User: The target is a DUF7848 domain-containing protein from Streptomyces, possibly just one domain of it.

Target sequence: MSRQTFKFADWTTTPDPKASATYSVFCRDSLNGADDDRNEDAEPCGWSFSVLDDKAEADKQQKAHVEDAGHRFFVEVSTCPTVVTPPPGSVLAGRLARLERATR

Starting nanobody, numbered sequentially: EVQLVESGGGLVQPGGSLRLSCAASDYDLDDSISGWYRQAPGKGREFVAAIDPYSNTYYADSVKGRFTISRDNSKNTVYLQMNSLRAEDTAVYYCAALRWDIYGTHYWGQGTQVTVSS

Backbone model:
Amino acid sequence: MSRQTFKFADWTTTPDPKASATYSVFCRDSLNGADDDRNEDAEPCGWSFSVLDDKAEADKQQKAHVEDAGHRFFVEVSTCPTVVTPPPGSVLAGRLARLERATR
Amino acid sequence: EVQLVESGGGLVQPGGSLRLSCAASDYDLDDSISGWYRQAPGKGREFVAAIDPYSNTYYADSVKGRFTISRDNSKNTVYLQMNSLRAEDTAVYYCAALRWDIYGTHYWGQGTQVTVSS
Repeated sequence: MSRQTFKFADWTTTPDPKASATYSVFCRDSLNGADDDRNEDAEPCGWSFSVLDDKAEADKQQKAHVEDAGHRFFVEVSTCPTVVTPPPGSVLAGRLARLERATR
Repeated sequence: EVQLVESGGGLVQPGGSLRLSCAASDYDLDDSISGWYRQAPGKGREFVAAIDPYSNTYYADSVKGRFTISRDNSKNTVYLQMNSLRAEDTAVYYCAALRWDIYGTHYWGQGTQVTVSS
């Protein structure tokens, strides 16, 4: 891949160092057990946990919920703020830097 | 504007106690998962404790049994009672609130220094 043939190849997208990622995990099980067809009217568990930046803590709390409730099925919703940077020295990079100074 | 204001940090000897407070304005803490994070010099910010709208509490393993999080909804304030403090608890402690939604809306306080040293 020594040849730059893709649009935006010299551009970068990085996590924004001034912002936090979020990690939210939600139990998908019922209070009386995992999606058990023996009790179709079972009340949802409703358990969730959210944390900033520390994805490992969200993972740990899901595992703790398995231990505590026997619930194994979850969904994760996360956010990752990003900054997109055009090639250094490009005309666009110069224009954007001037705009950012003028608005601050 | 939403503001979270921490207080209660300071210098304490090993084995001592401190109580941190985080008062919120223009935002209801009982409507969010809120709590405490800390950052020691040269390290990343790490989770310490949280309390959710249902008053469930969550703790990092390193503080479980020593720290207690609580919330006073009438004062819109979350607290961290820190007992049996150790040198490794030395850090800037940040209050944070994370809105109970899927958009990841959140707010940080300014931080309060906790120093545990002989």

Every structure and effect here comes from computer prediction, with nothing measured in a lab.

The nanobody's H106, in CDR3, rests against the target's S20 and L52. What does H106W do?

Expert: It is predicted to strongly destabilize the complex. No reliable binding arrangement emerges, perhaps because tryptophan is too bulky for this spot.

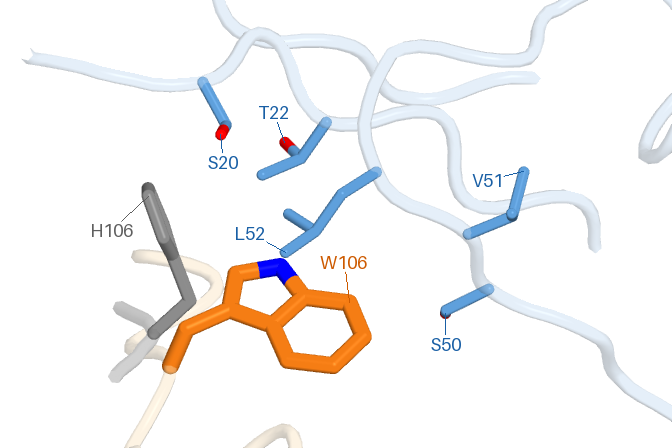
H106W near target S20 and L52, with the old side chain gray, the new one orange and target residues blue. The close-ups each come from a single predicted structure, whose polar contacts are dashed; the description keeps to bonds found in a majority of the models.

User: W100, also in CDR3, has no consistent contact with the target. What about W100I?

Expert: This change is predicted to stabilize the complex, and the design becomes the parent sequence. Isoleucine meets the target's F26, suggesting that a smaller hydrophobic side chain settles more easily against that ring.

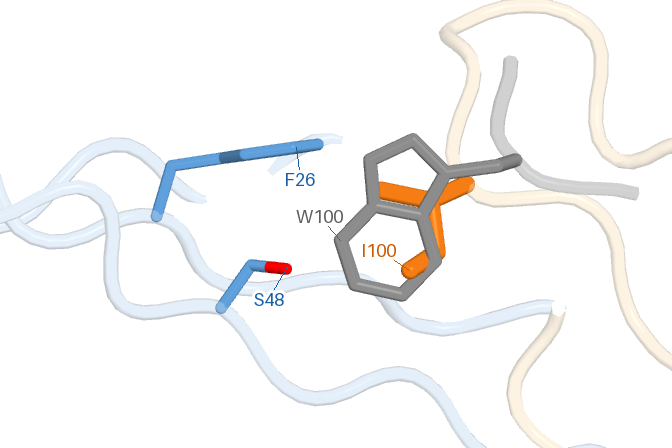
W100I with target F26 and S48.

User: In CDR1, I33 lies against target F49 and S50, while CDR3's G104 grazes target T22 and T79. How does I33R+G104F fare?

Expert: The pair is predicted to stabilize the complex, so both changes enter the parent sequence. R33 hydrogen-bonds to target S48, and F104 covers target T22, V77 and T79, plausibly filling a strand surface that glycine leaves bare. This design alone cannot divide the credit.

Elsewhere, the nanobody's H106 gains a hydrogen bond to the backbone of target S20, and its Y59 backbone switches from target K60 to Q61. Its Y58 loses a hydrogen bond to target W47, and its D61 a salt bridge to target K60.

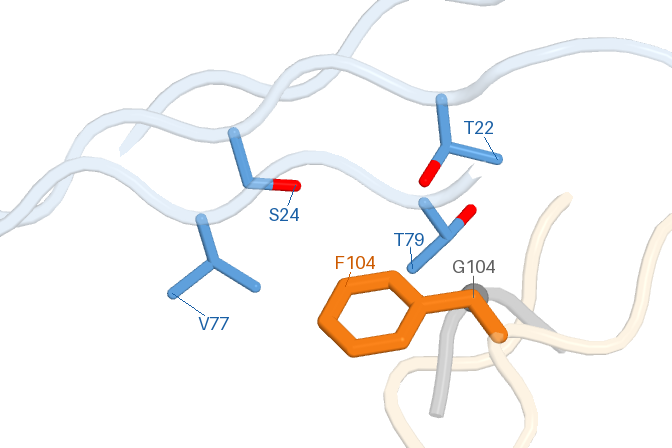
G104F with target T22, V77 and T79.

User: R33 hydrogen-bonds to target S48. What if R33D reverses the charge?

Expert: Predicted stability is about the same, and the parent sequence stays. Aspartate only brushes target S50, so neither the positive charge nor the hydrogen bond seems essential.

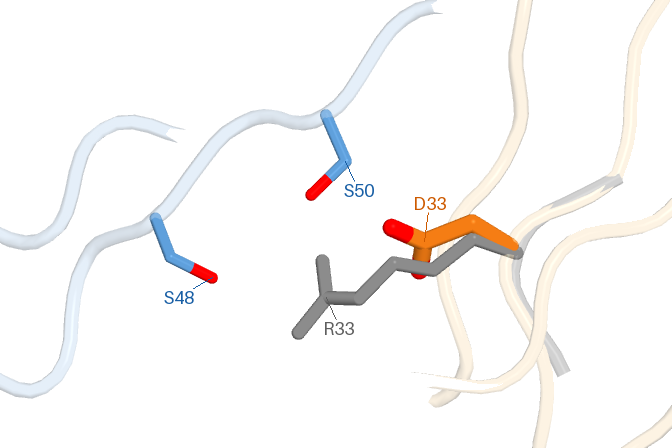
R33D with target S48 and S50.

User: CDR2's Y59 bonds to target Q61 through its own backbone. H106 touches target L52 and bonds to the S20 backbone. What comes of Y59N+H106M?

Expert: Strong destabilization is predicted, with no trustworthy placement of the nanobody. Methionine cannot reproduce histidine's side-chain hydrogen bonding, a possible cause, but Y59N may also contribute.

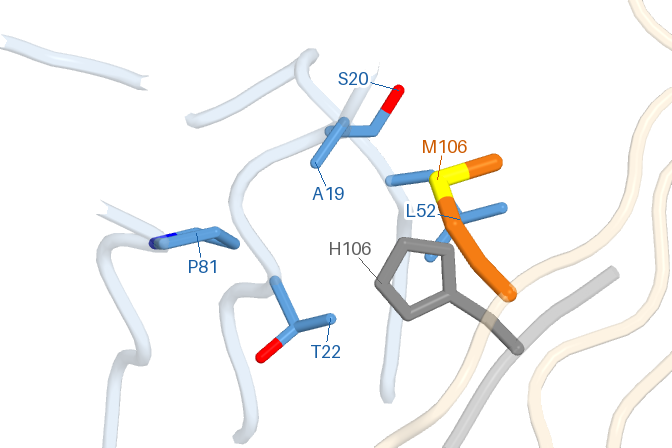
H106M with target S20 and L52.

User: CDR2's Y58 sits against target F49 and Q61, and F104 against T22, V77 and T79. And Y58V+F104H?

Expert: Together they are predicted to destabilize the complex. Both positions keep their partners and H104 adds a hydrogen bond to target T22. The nanobody's R33 gains one to target S50, while Y59 loses its bond to Q61. A smaller side chain at 58 or a more polar one at 104 could be responsible.

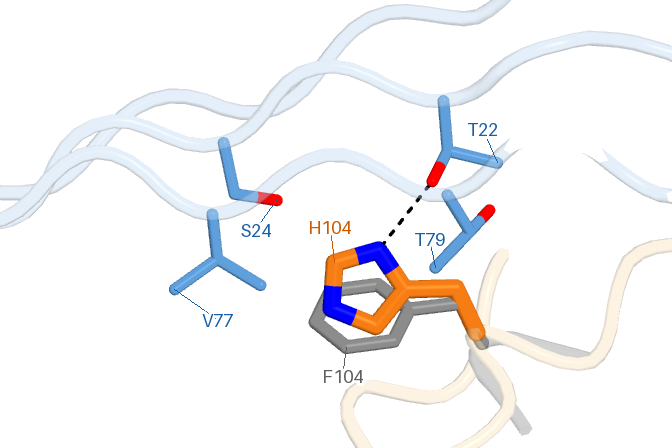
F104H with target T22, V77 and T79.

User: Starting from those same Y58 and F104 contacts, what does Y58F+F104I do?

Expert: The complex is predicted to be about as stable as before, so neither change is kept. F58 adds contact with target W47, while I104 retains T22 and T79 but misses V77. A gain and a loss may be cancelling.

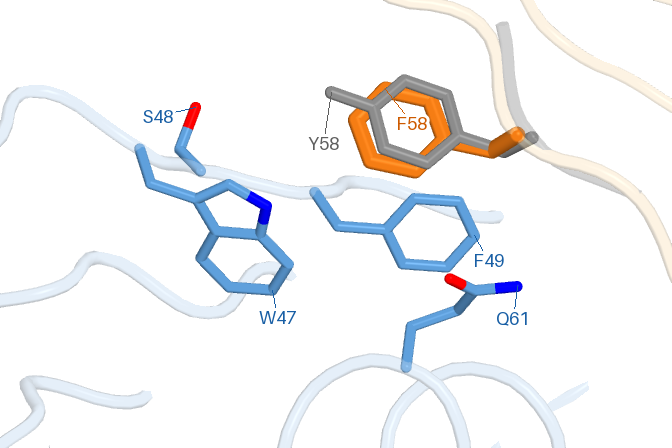
Y58F with target W47, F49 and Q61.

User: L98 in CDR3 leans on target L52. What happens with L98P?

Expert: Proline is predicted to destabilize the complex severely, leaving no dependable bound structure. It restricts the backbone and removes an amide hydrogen, which may distort the base of CDR3.

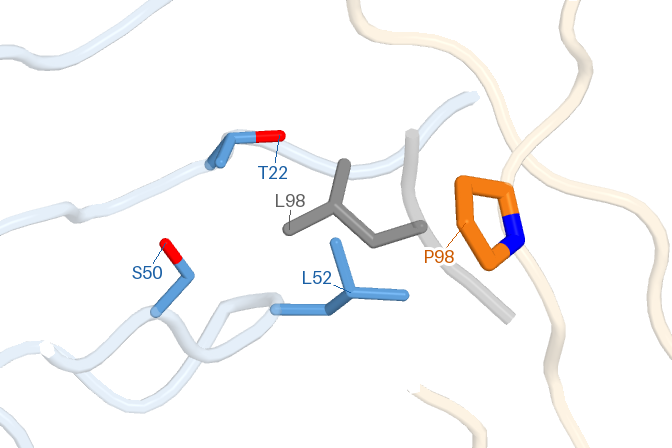
L98P with target T22, S50 and L52.

User: In the parent sequence, I100 now only skims target S24, F26 and S50, while F104 covers T22, V77 and T79. What about I100T+F104Q?

Expert: This design is predicted to destabilize the complex. T100 has no persistent partner, and Q104 keeps target T22 and T79 without V77. Both changes add polarity, probably weakening hydrophobic packing at one site or both.

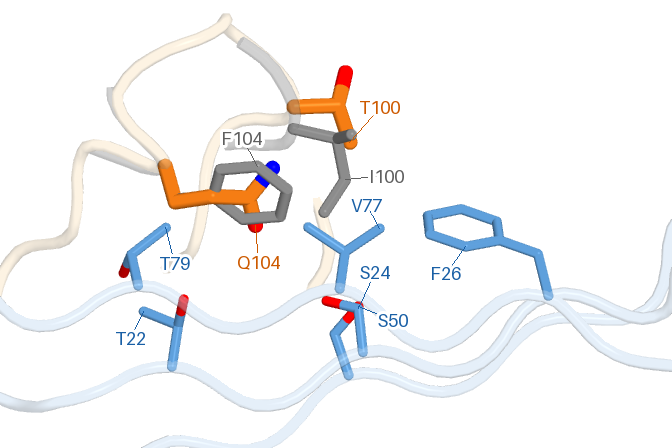
I100T and F104Q with target F26, T22, V77 and T79.

User: Y58 contacts target F49 and Q61, and Y59's backbone bonds to Q61. How does Y58H+Y59L compare?

Expert: Little changes in predicted stability, and the parent sequence stands. H58 keeps those contacts, reaches target W47, and hydrogen-bonds to Q61 and the S48 backbone. L59 preserves the backbone bond, which needs no particular side chain. The extra polar bonds may merely repay the cost of displacing water.

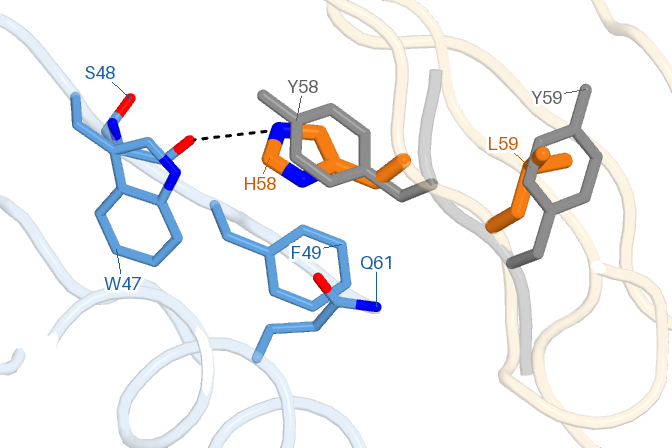
Y58H and Y59L with target W47, S48, F49 and Q61.

User: Back at L98, which touches target L52, what does L98Y do?

Expert: The prediction is a less stable complex. Tyrosine touches target S50 and L52 and bonds to the S50 backbone. The nanobody's I100 also settles against S50, but F104 loses target V77, so the larger ring may push CDR3 out of position.

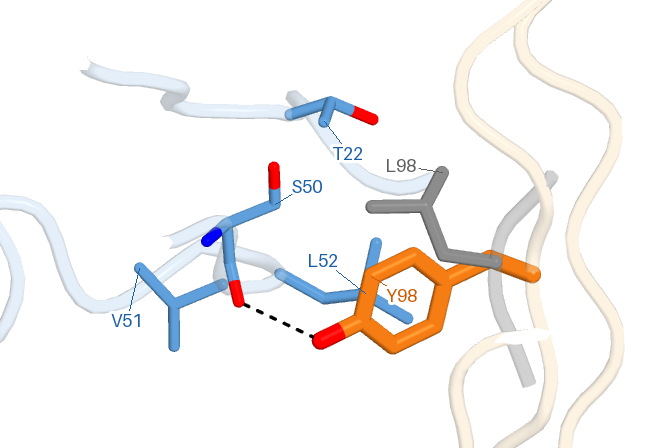
L98Y with target S50 and L52.

User: F104 spans target T22, V77 and T79. What about F104V alone?

Expert: It is predicted to destabilize the complex sharply. Valine reaches only T22 and appears too short to cover the patch.

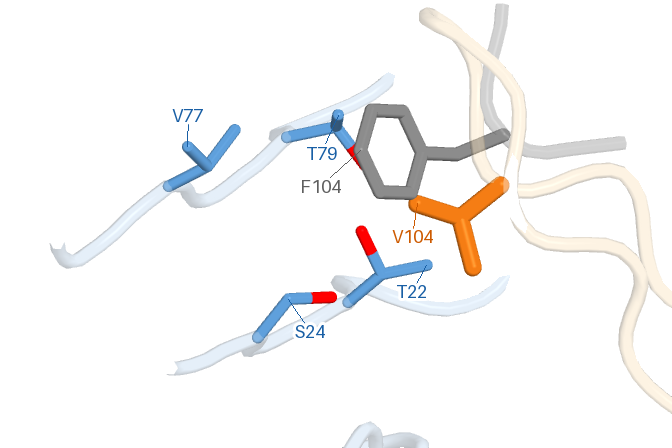
F104V with target T22, V77 and T79.

User: How does R33N affect things, given R33's bond to target S48?

Expert: Predicted stability is essentially unchanged. Asparagine loses that bond and just grazes target S50, much as aspartate does.

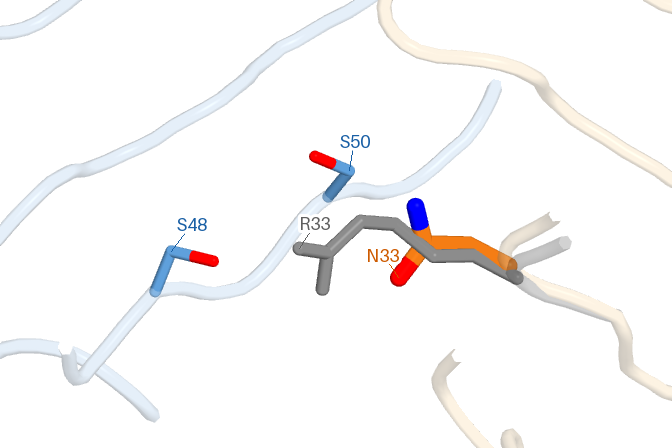
R33N with target S48 and S50.

User: And replacing that same S48-bonded arginine through R33H?

Expert: It is predicted neither to stabilize nor to destabilize the complex appreciably, so R33 stays. Histidine lightly touches target S48 and S50. Such tolerance suggests that G104F supplies most of the earlier gain from I33R+G104F.

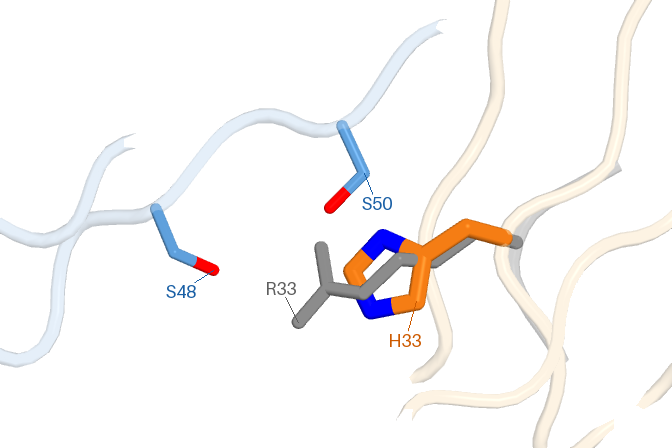
R33H with target S48 and S50.

User: Y59's backbone bonds to target Q61, and F104 lies across T22, V77 and T79. What does Y59W+F104L give?

Expert: A large predicted loss of stability. W59 keeps the backbone bond, but L104 touches only target T79. Poorer coverage at 104 is the likelier cause, though it is not isolated.

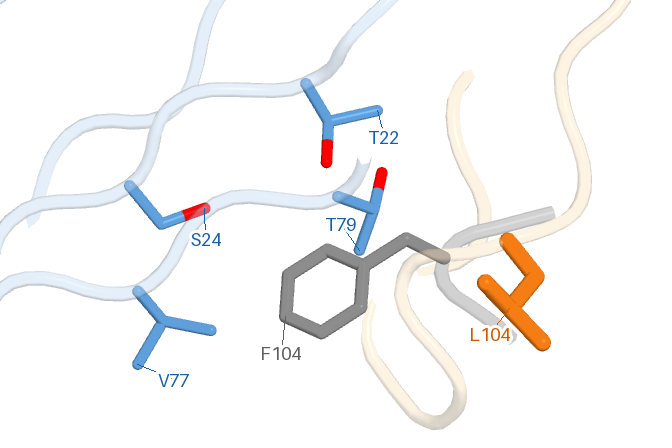
F104L with target T22, V77 and T79.

User: From the same Y59 and F104 contacts, what about Y59F+F104L?

Expert: This too is predicted to strongly destabilize the complex. F59 retains the bond, L104 meets target T22 and T79, and the nanobody's R33 adds contact with S50. Suspicion falls on the shared F104L, although contacts do not explain why leucine fares so much worse than isoleucine does alongside Y58F.

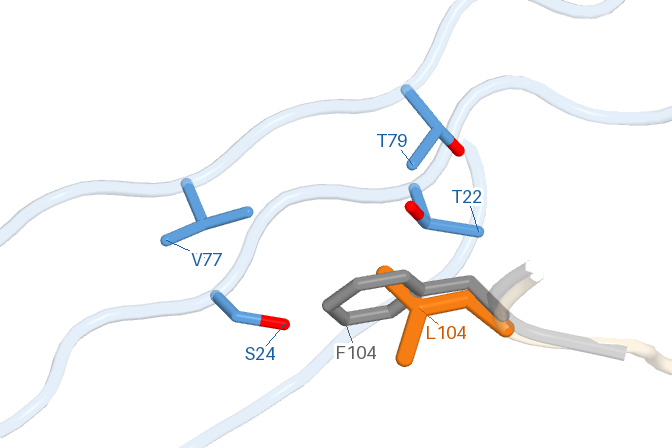
F104L with target T22, V77 and T79.

User: L98 rests on target L52, and I100 brushes S24, F26 and S50. How does L98Y+I100D do?

Expert: Destabilization is predicted. Y98 again touches target S50 and L52 and bonds to the S50 backbone. D100 hydrogen-bonds to S24 and S50, and the nanobody's R33 also meets S50. These additions evidently fail to offset the cost of L98Y.

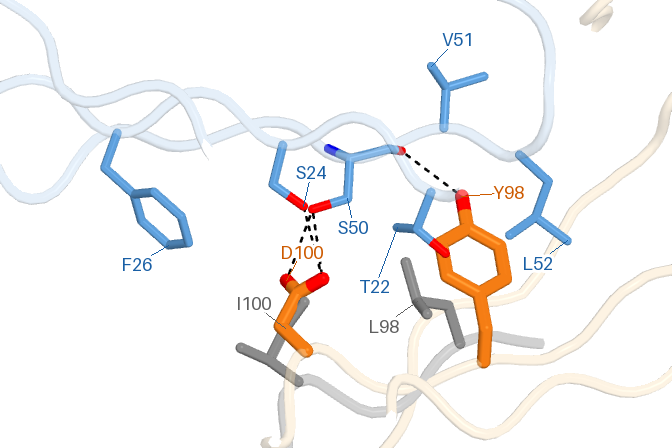
L98Y and I100D with target S24, S50 and L52.

User: What does F104Q do by itself to the ring's hold on target T22, V77 and T79?

Expert: It is predicted to destabilize the complex. Q104 loses V77, while the nanobody's R33 gains target S50. A flexible amide probably suits these methyl-bearing residues less well than a hydrophobic ring. This change could account for the I100T+F104Q result on its own.

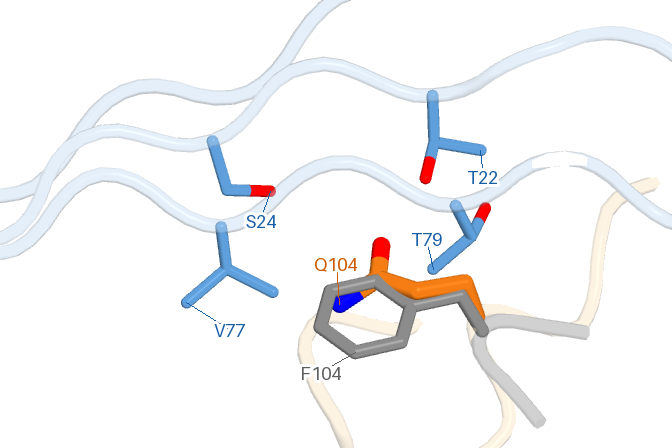
F104Q with target T22, V77 and T79.

User: Y58 lies against target F49 and Q61, and I100 skims S24, F26 and S50. What about Y58F+I100L?

Expert: The combination is predicted to stabilize the complex and becomes the parent sequence. F58 adds target W47 to its partners, and L100 sits against F26. Both plausibly improve hydrophobic contact with the target's aromatic rings, though neither change is isolated.

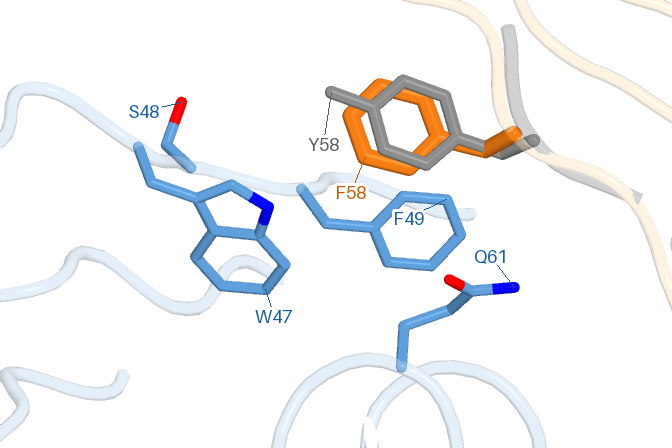
Y58F with target W47, F49 and Q61.

User: Which design is best overall?

Expert: The one carrying I33R+Y58F+W100L+G104F. It is predicted to form a much more stable complex than the starting nanobody, with moderate confidence in the modelled interface.

Its sequence is: EVQLVESGGGLVQPGGSLRLSCAASDYDLDDSRSGWYRQAPGKGREFVAAIDPYSNTFYADSVKGRFTISRDNSKNTVYLQMNSLRAEDTAVYYCAALRLDIYFTHYWGQGTQVTVSS

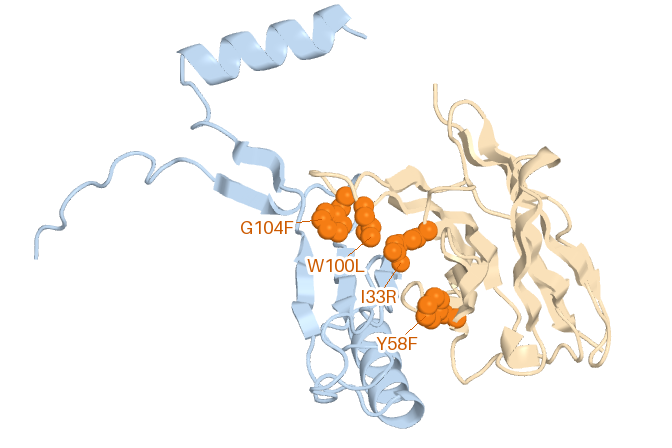
The whole final complex, with the target pale blue, the nanobody pale orange and the changed side chains as orange spheres.

User: What does this target want from a binder?

Expert: The predictions favor hydrophobic coverage of its strands. That means phenylalanine at nanobody position 104 over target T22, V77 and T79, leucine or isoleucine at 100 near F26, and leucine at 98 against L52. A ring at 58, phenylalanine in the best design, suits target W47, F49 and Q61. Histidine is favored at 106, beside target S20 and L52.

The unvaried framework supplies further aromatic contacts: Y37 with target V51 and L52, F47 with F49, V51, D54 and E57, and W108 with S20 and L52. Position 33 accepts varied polar or charged side chains, and 59 bonds through its backbone.

The predictions argue against proline or tyrosine at 98, tryptophan at 100 or 106, and valine, glutamine or probably leucine at 104. Extra hydrogen bonds do not by themselves bring a predicted gain in stability.